# Supplementary Note: Side-chain edits in a 64-residue minibinder for a bacterial-type, arginine-rich helical surface

The target was a transcriptional regulator from Candidatus Bathyarchaeota; the sequence shown may be one domain of it. The binding site posed a two-sided chemical problem. It was built from helices and carried a cluster of arginines, which called for acidic partners, yet beside them lay a shallow patch of alanines and a leucine, which offered little to hold except by close, greasy contact. A binder had to satisfy the charge without spoiling the fit.

Every structure and binding effect described here was calculated, not measured, and whether any of these proteins truly binds is unknown.

Target: MPEEGIILSEHKQRADIIRRLARIEGHVGGVKRMVEGDKDCPAILLQIAAVRAALGKVSQIILEDHIETCVVKAVKEGKEAEAVRELKEAIARFF

Starting design: MVTRDDIEEHPPIAAAVESIFEINRENGDDDDDIEEFVDDFVEGLSEEEAAFARRYLELLLEQA

This is the structural model for those sequences.
């Protein structure tokens, strides 16, 4: 249900984001198995870092597509200040 | 080719890549998917560490 976003209506980007999220979901399951198997804490933390990095890439892809949308809006509507404000708000949400 | 000395150079990174490899294989991911996951992981590492991680993954893929 896209409320804010033309960004996820791009068929290729949406499919790529979904594929990446599915892999991340499976990887979190793997980390859970490490905890259940009493793997040491540093090993588990490194895998959590790997999951965070993968999520970071997904966030970057989404943000980059949103930035492109904001630039197109500014050019079409001549509302550069509004586009910058919308971009700042989007960045704050993804932090 | 990664040697024993290369493994000892970055033990925590070698362990991380090994666990990534094992988890992705258990989930049925192919070699390209595993490489992509490692590529994401290494974006936060130094250039030297990233090169090591990728070389170590190549070693694991060759042995599988």
């Amino acid at each position: 249900m896209p409320e804010e976003g033309i960004i996820l209506s791009e068929h290729k980007q949406r499919a790529d984001i979904i594929r990446r999220l599915a892999r991340i979901e499976g990887h979190v399951g793997g980390v859970k198995r490490m905890v259940e198997g009493d793997k040491d804490c540093p090993a588990i933390l490194l895998q959590i870092a790997a999951v965070r990095a993968a999520l970071g890439k997904v966030s970057q892809i989404i943000l980059e597509d949103h930035i492109e949308t904001c630039v197109v809006k500014a050019v079409k509507e001549g509302k550069e200040a509004e586009a910058v404000r919308e971009l700042k708000e989007a960045i704050a949400r993804f932090f | 080719m990664v040697t024993r000395d290369d493994i000892e150079e970055h033990p925590p990174i070698a362990a991380a890549v090994e666990s990534i490899f094992e988890i992705n294989r258990e989930n049925g991911d192919d070699d390209d998917d595993i490489e992509e996951f490692v590529d994401d992981f290494v974006e936060g590492l130094s250039e030297e560490e990233a090169a090591f991680a990728r070389r170590y993954l190549e070693l694991l893929l060759e042995q599988a």

In the target, Arg19, Arg20, Arg23 and Arg33 supplied the positive charge, and Leu46, Ala49, Ala50 and Ala54 formed much of the greasy patch. The binder met them with its second and third helices. Below, "the reference" means the best design so far. Each step edited the reference, and an edit was carried forward only when the result became the new reference. The edit and the old contacts come first, so that the outcome can be guessed.

## Step 1. p.Phe37Tyr

Phe37, on the binder's third helix, lay against target residues Arg23, His27, Ala50 and Ala54. The edit kept the aromatic ring and added a hydroxyl group.

The edited binder was predicted to be looser than the reference, which stayed unchanged. The model gave no trustworthy placement for Tyr37, so its contacts could not be read. The added size and polarity may have suited this close-packed spot poorly.

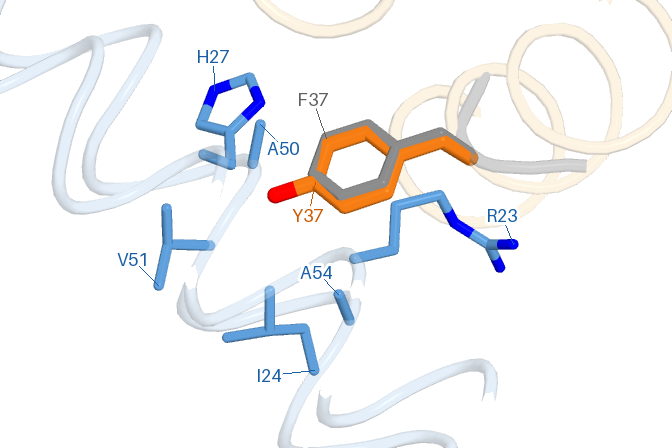
Close-up of p.Phe37Tyr, with the old side chain in gray, the new one in orange, and target residues Arg23, Ile24, His27, Ala50, Val51 and Ala54 in blue. Here and below, any dashes link polar atoms that lie close in one sampled model; only those that persist from model to model count as bonds in the text.

## Step 2. p.Asp40Leu

Asp40, also on the third helix, formed a salt bridge with the target's Arg20 and rested against its Lys57. The edit exchanged a negative charge for a greasy side chain.

The p.Asp40Leu variant was predicted to bind the target less tightly than the reference, so Asp40 was kept. No reliable pose emerged for Leu40. A likely reason is that leucine could not pair with the positive charge of Arg20.

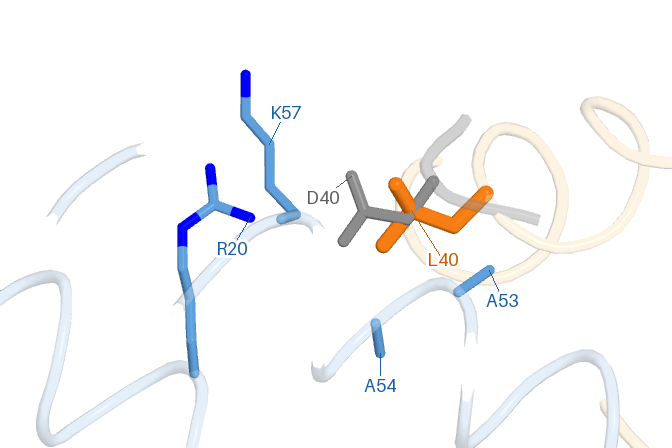
Close-up of p.Asp40Leu with target residues Arg20, Ala53, Ala54 and Lys57.

## Step 3. p.Ile23Lys

Ile23, on the second helix, packed against the target's His27, Gly30 and Gln47. The edit put a long, positively charged side chain there.

With p.Ile23Lys, the modelled association with the target seemed to deteriorate, and the reference stood. The position of Lys23 was too uncertain to describe. An extra positive charge was probably unwelcome on a surface already rich in arginine.

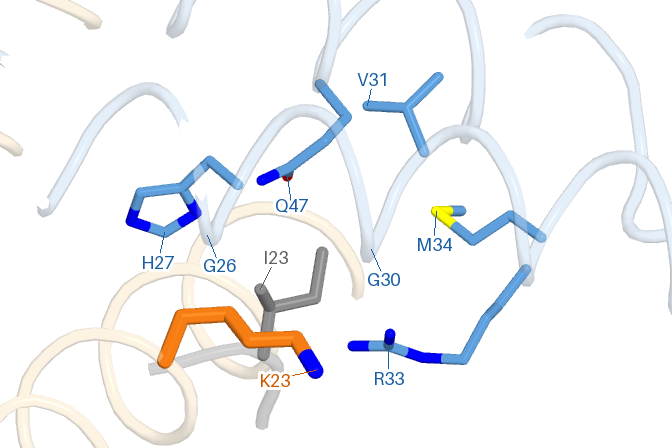
Close-up of p.Ile23Lys with target residues Gly26, His27, Gly30, Val31, Arg33, Met34 and Gln47.

## Step 4. p.Phe37Ser

This edit returned to Phe37 and its contacts with the target's Arg23, His27, Ala50 and Ala54, replacing the ring with a small polar side chain.

The binder was predicted to be on par with the reference, and the edit was not carried forward. Ser37 hydrogen-bonded to the target's Arg23. Elsewhere, the binder's Asp40 gained a salt bridge with Arg23 and contact with Ala54, while Asp33 lost its salt bridge with Arg23 and Ile20 lost its contact with His27. These gains may have roughly offset the losses.

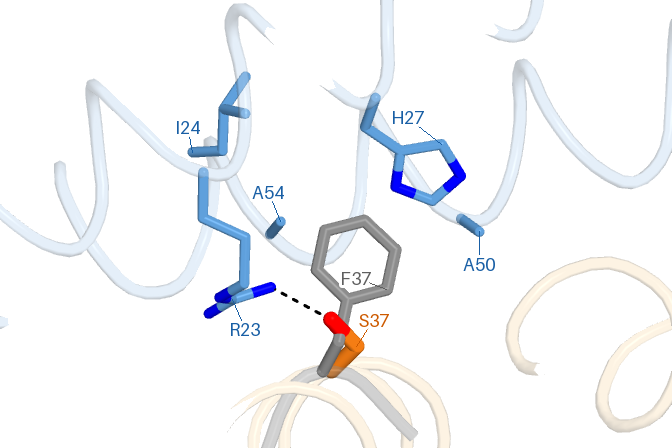
Close-up of p.Phe37Ser with target residues Arg23, Ile24, His27, Ala50 and Ala54.

## Step 5. p.Phe41Tyr

Phe41, one helical turn beyond Phe37, packed against the target's Ala50. The edit added a hydroxyl group to the ring.

The p.Phe41Tyr variant was predicted to bind about as tightly as the reference, which was retained. Tyr41 still packed against Ala50, and the preserved aromatic ring probably accounted for the unchanged result.

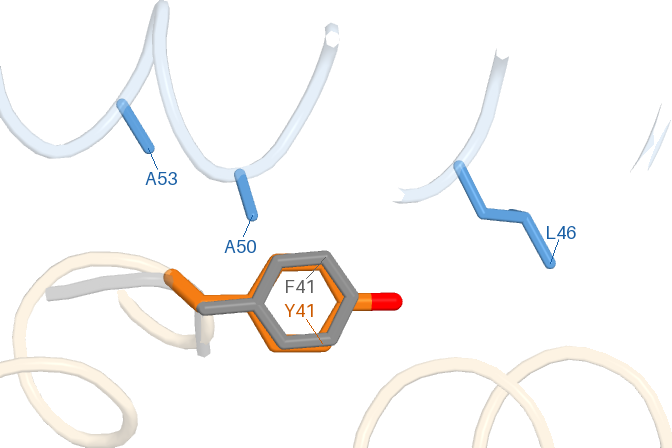
Close-up of p.Phe41Tyr with target residues Leu46, Ala50 and Ala53.

## Step 6. p.Phe37Trp and p.Glu43Thr

Two edits were made together. Phe37, with the contacts already described, became the larger tryptophan. Glu43, on the same helix and only marginally in touch with the target's Lys57 and Gln60, became the uncharged threonine.

With both edits, the association was predicted to deteriorate, and neither was kept. The model did not settle either new side chain with confidence. Tryptophan's bulk may have been the problem, but the pairing left the two effects unseparated.

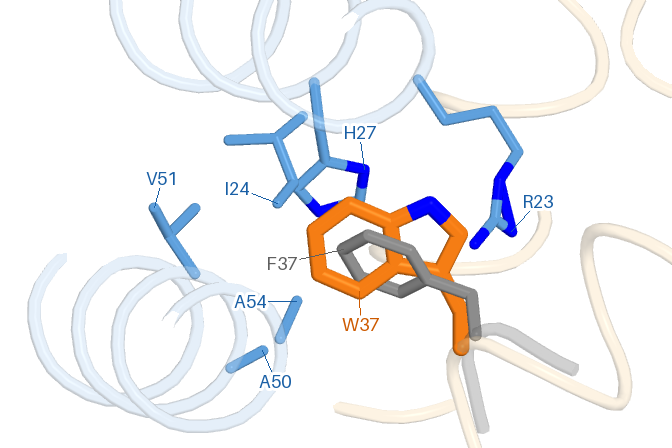
Close-up of p.Phe37Trp with target residues Arg23, Ile24, His27, Ala50, Val51 and Ala54.

## Step 7. p.Glu26Trp

Glu26, on the second helix, formed a salt bridge with the target's Arg33. The edit replaced its negative charge with a large aromatic side chain.

The edited binder was predicted to be looser than the reference, so Glu26 remained. Where Trp26 sat could not be stated with confidence. The loss of a charged partner for Arg33 offered a plausible explanation.

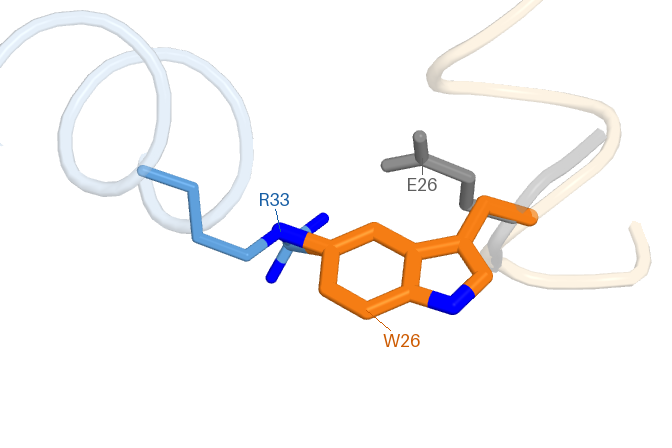
Close-up of p.Glu26Trp with target residue Arg33.

## Step 8. p.Ile20Lys and p.Glu36Ile

Again two edits came together. Ile20, on the second helix, packed against the target's His27 and Ala50 and became lysine. Glu36, on the third, formed salt bridges with Arg19, Arg20 and Arg23, packed on Arg20, and sat near the like-charged Asp16; it became isoleucine.

The double variant was predicted to bind less tightly than the reference, which did not change. Neither new residue had a dependable pose. Together the edits removed a negative charge and added a positive one facing an arginine-rich surface, which probably hurt, though their shares could not be told apart.

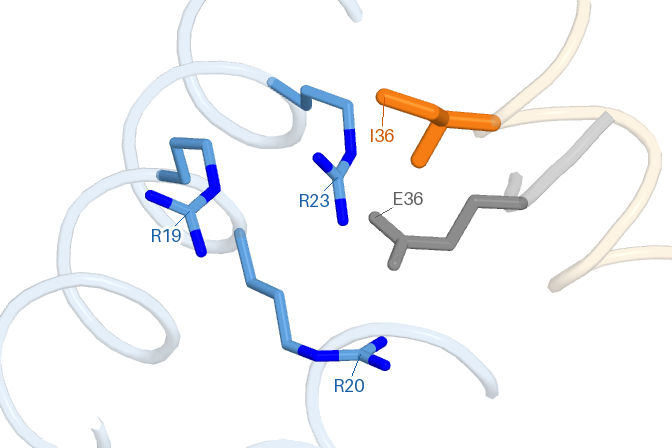
Close-up of p.Glu36Ile with target residues Arg19, Arg20 and Arg23.

## Step 9. p.Pro12Tyr and p.Phe41Glu

Pro12, at the start of the second helix, only grazed the target's Leu46 and became tyrosine. At the same time Phe41, packed on Ala50, became glutamate.

With this pair, the predicted association seemed to deteriorate, and both edits were dropped. The resulting contacts were not resolved reliably. A charged side chain in place of Phe41 probably fitted the alanine patch badly, but p.Pro12Tyr could also have contributed.

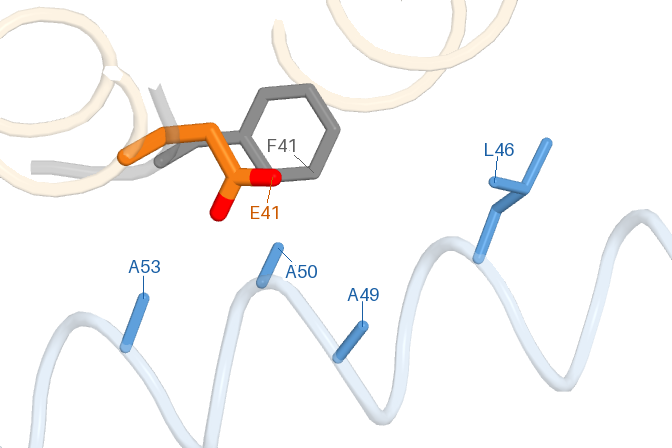
Close-up of p.Phe41Glu with target residues Leu46, Ala49, Ala50 and Ala53.

## Step 10. p.Ala15Gln and p.Phe37Met

Ala15, on the second helix, had no lasting contact with the target and became the longer, polar glutamine. Phe37, still packed on Arg23, His27, Ala50 and Ala54, became methionine.

The binder was predicted to be tighter than the reference, and both edits were carried forward. Gln15 now packed against the target's Ala43, while Met37 kept all of the contacts of Phe37. Asp40 gained a salt bridge with Arg23 and contact with Ala54, as Asp33 lost its own salt bridge with Arg23. The new contact from Gln15 may have helped, but the gain belonged to the pair.

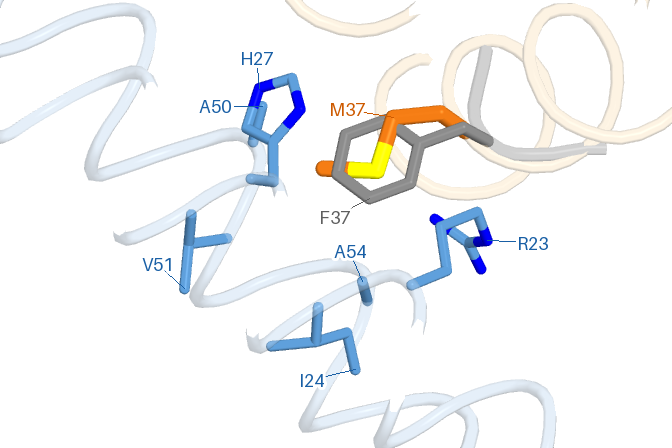
Close-up of p.Phe37Met with target residues Arg23, Ile24, His27, Ala50, Val51 and Ala54.

## Step 11. p.Phe41Gln

In the new reference, Phe41 still packed against the target's Ala50. The edit replaced the ring with an uncharged polar side chain.

The p.Phe41Gln variant was predicted to bind the target far less tightly than the reference, and Phe41 stayed. Gln41 could not be placed with any assurance. Losing the greasy ring beside the alanines was the likely cause.

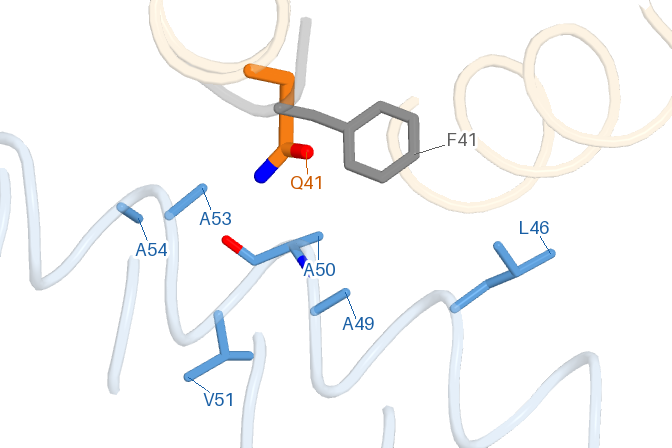
Close-up of p.Phe41Gln with target residues Leu46, Ala49, Ala50, Val51, Ala53 and Ala54.

## Step 12. p.Asn24Gln and p.Asn27Thr

Both edits fell on the second helix. Asn24 hydrogen-bonded to the target's His27 and became the longer glutamine. Asn27 hydrogen-bonded to Arg33 and to the backbone of Gly26, against which it also packed; it became threonine.

With the two edits, the association was predicted to deteriorate greatly, so both asparagines were retained. No confident set of new contacts was available. Changes in side-chain size probably disturbed these polar contacts, although the pair did not show which edit mattered more.

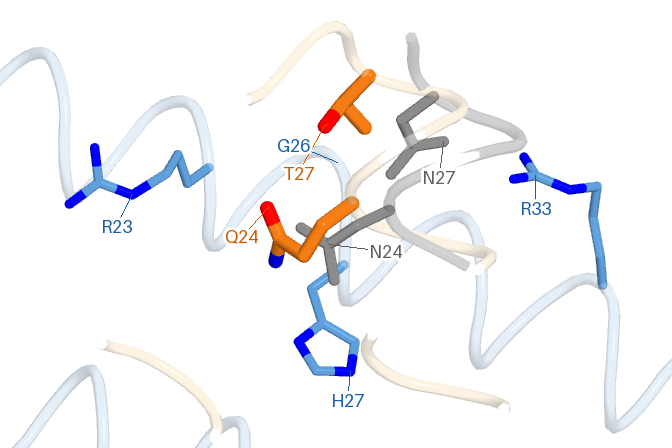
Close-up of p.Asn27Thr and p.Asn24Gln with target residues Arg23, Gly26, His27 and Arg33.

## Step 13. p.Phe41Trp

Phe41, resting on the target's Ala50, was exchanged for the larger aromatic tryptophan.

The binder was predicted to be looser than the reference, which was left as it was. Trp41 still packed on Ala50, so the listed contacts did not explain the loss. Its extra bulk was one possible reason.

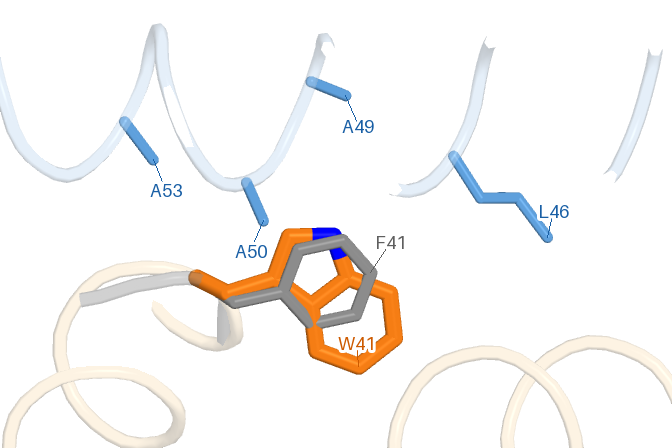
Close-up of p.Phe41Trp with target residues Leu46, Ala49, Ala50 and Ala53.

## Step 14. p.Asn27His

Asn27, with its hydrogen bonds to the target's Arg33 and the Gly26 backbone, became histidine, a bulkier side chain that was still polar.

The p.Asn27His variant was predicted to bind much less tightly than the reference, and Asn27 was kept. The model offered no firm pose for His27 of the binder. The larger ring may not have fitted where asparagine had.

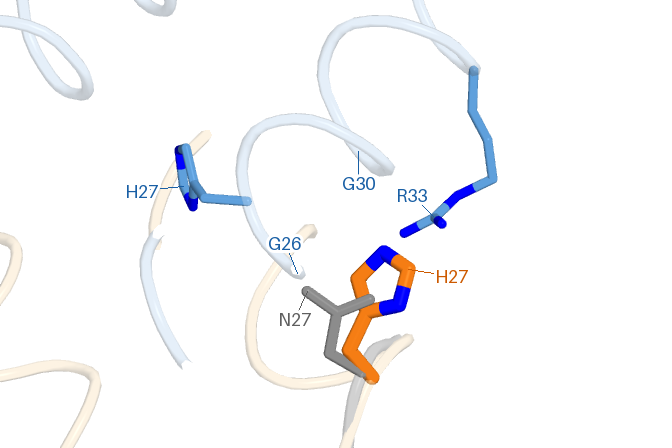
Close-up of p.Asn27His, with the variant laid onto the earlier design's pose, and target residues Gly26, His27, Gly30 and Arg33.

## Step 15. p.Asp33Trp

Asp33, at the start of the third helix, was by now only in marginal contact with the target's Arg19 and Arg23. The edit exchanged its negative charge for a large aromatic side chain.

With p.Asp33Trp, the predicted association seemed to deteriorate, and the edit was not adopted. Trp33 packed on Arg23 and Ile24, Ile23 gained contact with Met34, and Phe41 gained contact with Ala49. Glu36, however, lost its salt bridge with Arg19 and its packing on Arg20, along with its closeness to Asp16. The weakened charge pairing probably outweighed the added packing.

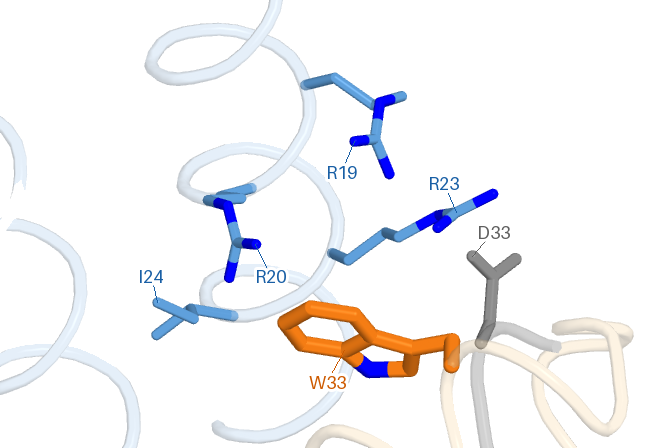
Close-up of p.Asp33Trp with target residues Arg19, Arg20, Arg23 and Ile24.

## Step 16. p.Ser19Gly

Ser19, on the second helix, packed against the target's Gln47. The edit removed its side chain altogether, a change that usually makes a helix less stable.

The binder was predicted to be far tighter than the reference, and Gly19 was carried forward. Gly19 itself had only slight contact with Gln47. Around it, Gln15 gained packing on Leu46, the backbone of Ile20 gained a hydrogen bond to Gln47, and Phe41 gained packing on Ala49. The smaller residue may have let its neighbors fit the target better.

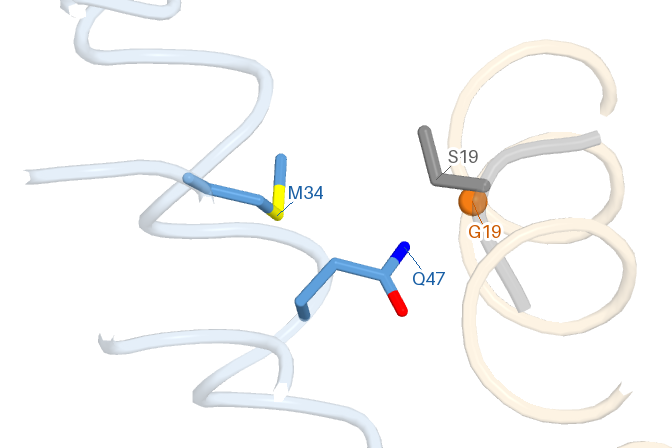
Close-up of p.Ser19Gly with target residues Met34 and Gln47.

## Step 17. p.Asp29Asn

Asp29, in the loop between the second and third helices, was only marginally in contact with the target's Arg23. The edit removed its negative charge while nearly preserving its size.

The p.Asp29Asn variant was predicted to bind more tightly than the reference, and Asn29 was carried forward. Asn29 touched Arg23 as slightly as before, while Asp33 gained packing on that arginine. This modest change did not fully explain the gain; less repulsion within the binder's run of aspartates was one possibility.

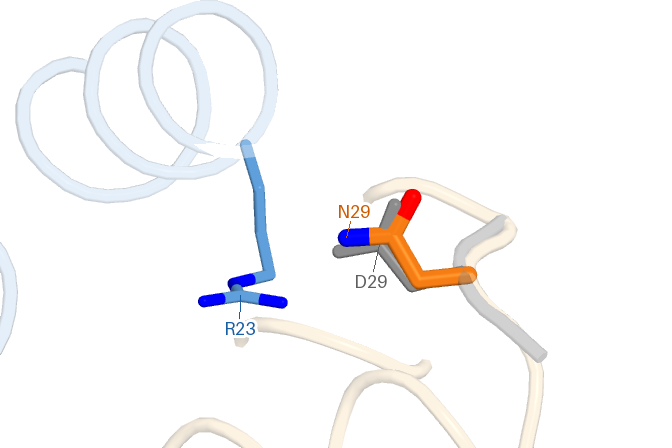
Close-up of p.Asp29Asn with target residue Arg23.

## Step 18. p.Asp6Glu and p.Arg25Met

Asp6, on the first helix, became glutamate, and Arg25, on the second, became methionine. Neither original residue had a lasting contact with the target.

With both edits, the association was predicted to hold at about the same level, and the reference was not replaced. Neither new side chain reached the target steadily, although Asp33 lost its packing on Arg23. The distance of both positions from the interface probably explained the small effect.

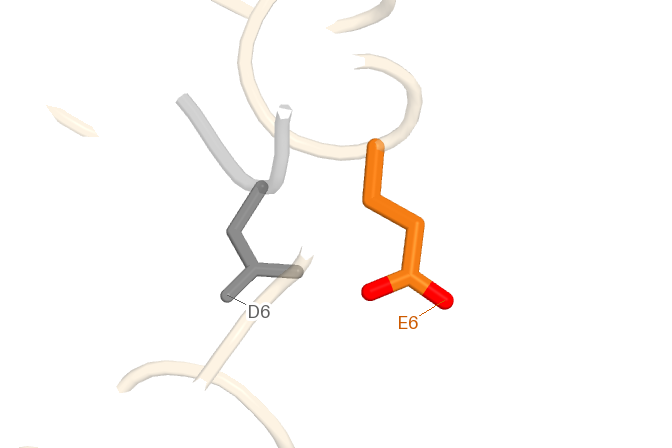
Close-up of p.Asp6Glu, with no target residue close enough to be drawn.

## Step 19. p.Ile23Arg

Ile23, packed on the target's His27, Gly30 and Gln47, became arginine, which was longer and positively charged.

The binder was predicted to be looser than the reference, so Ile23 remained. Arg23 of the binder packed on His27, Gly30 and Met34 but no longer on Gln47. As with lysine here, added positive charge beside the target's arginines was the probable fault.

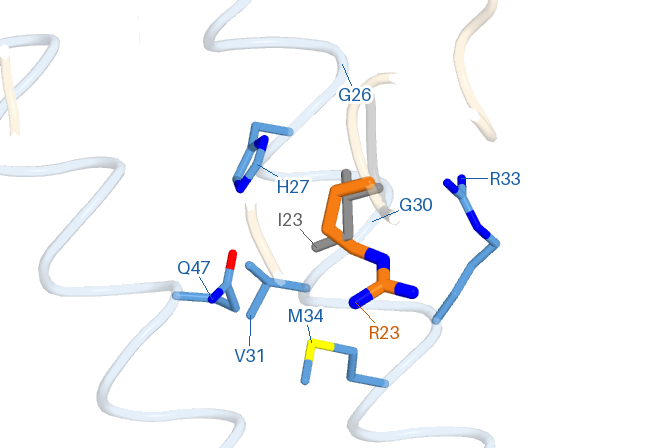
Close-up of p.Ile23Arg with target residues Gly26, His27, Gly30, Val31, Arg33, Met34 and Gln47.

## Final design

The best design was therefore the one reached at Step 17, carrying p.Ala15Gln, p.Ser19Gly, p.Asp29Asn and p.Phe37Met. It was predicted to bind far more tightly than the starting design.

Final design: MVTRDDIEEHPPIAQAVEGIFEINRENGNDDDDIEEMVDDFVEGLSEEEAAFARRYLELLLEQA

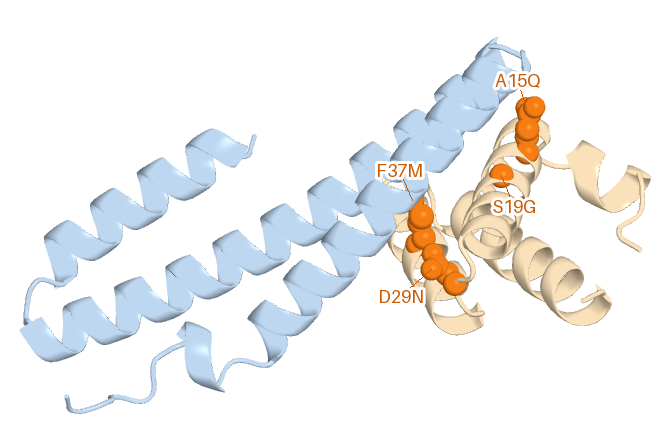
The whole final complex, with the target in pale blue, the binder in pale orange, and the side chains that differ from the start as orange spheres.

## What this target wanted from a binder

The predictions favored acidic side chains facing the arginines. In the final model, Glu26 paired with the target's Arg33, Asp33 with Arg19, Glu36 with Arg19, Arg20 and Arg23, and Asp40 with Arg20 and Arg23. Replacing Glu26, Asp33 or Asp40 alone was predicted to weaken binding. The case for Glu36 was less certain, because it was tested only alongside p.Ile20Lys. More negative charge was not always better, as the gain from p.Asp29Asn showed.

Against the greasy patch, size and shape counted. Position 41 favored a phenylalanine or tyrosine ring; glutamine and tryptophan were predicted to be worse, as was glutamate in a paired edit. Position 37 accepted serine without clear loss and methionine within a favorable pair, whereas tyrosine, and tryptophan in another pair, fared worse. Position 23 favored greasy isoleucine over either positively charged replacement.

Asn27 appeared to be a demanding position: histidine was predicted to be much worse, and so was threonine when combined with p.Asn24Gln. At position 19, glycine was strongly favored over serine, perhaps because it left room for neighboring contacts. Gln15 added packing on Ala43 and Leu46, though its own benefit was never separated from that of Met37.

Overall, the predictions favored keeping acids opposite the arginines, a fitted greasy core beside the alanines, and asparagine at position 27. They advised against positive charge at position 23, polar replacements without a ring at position 41, and oversized side chains where the fit was already close.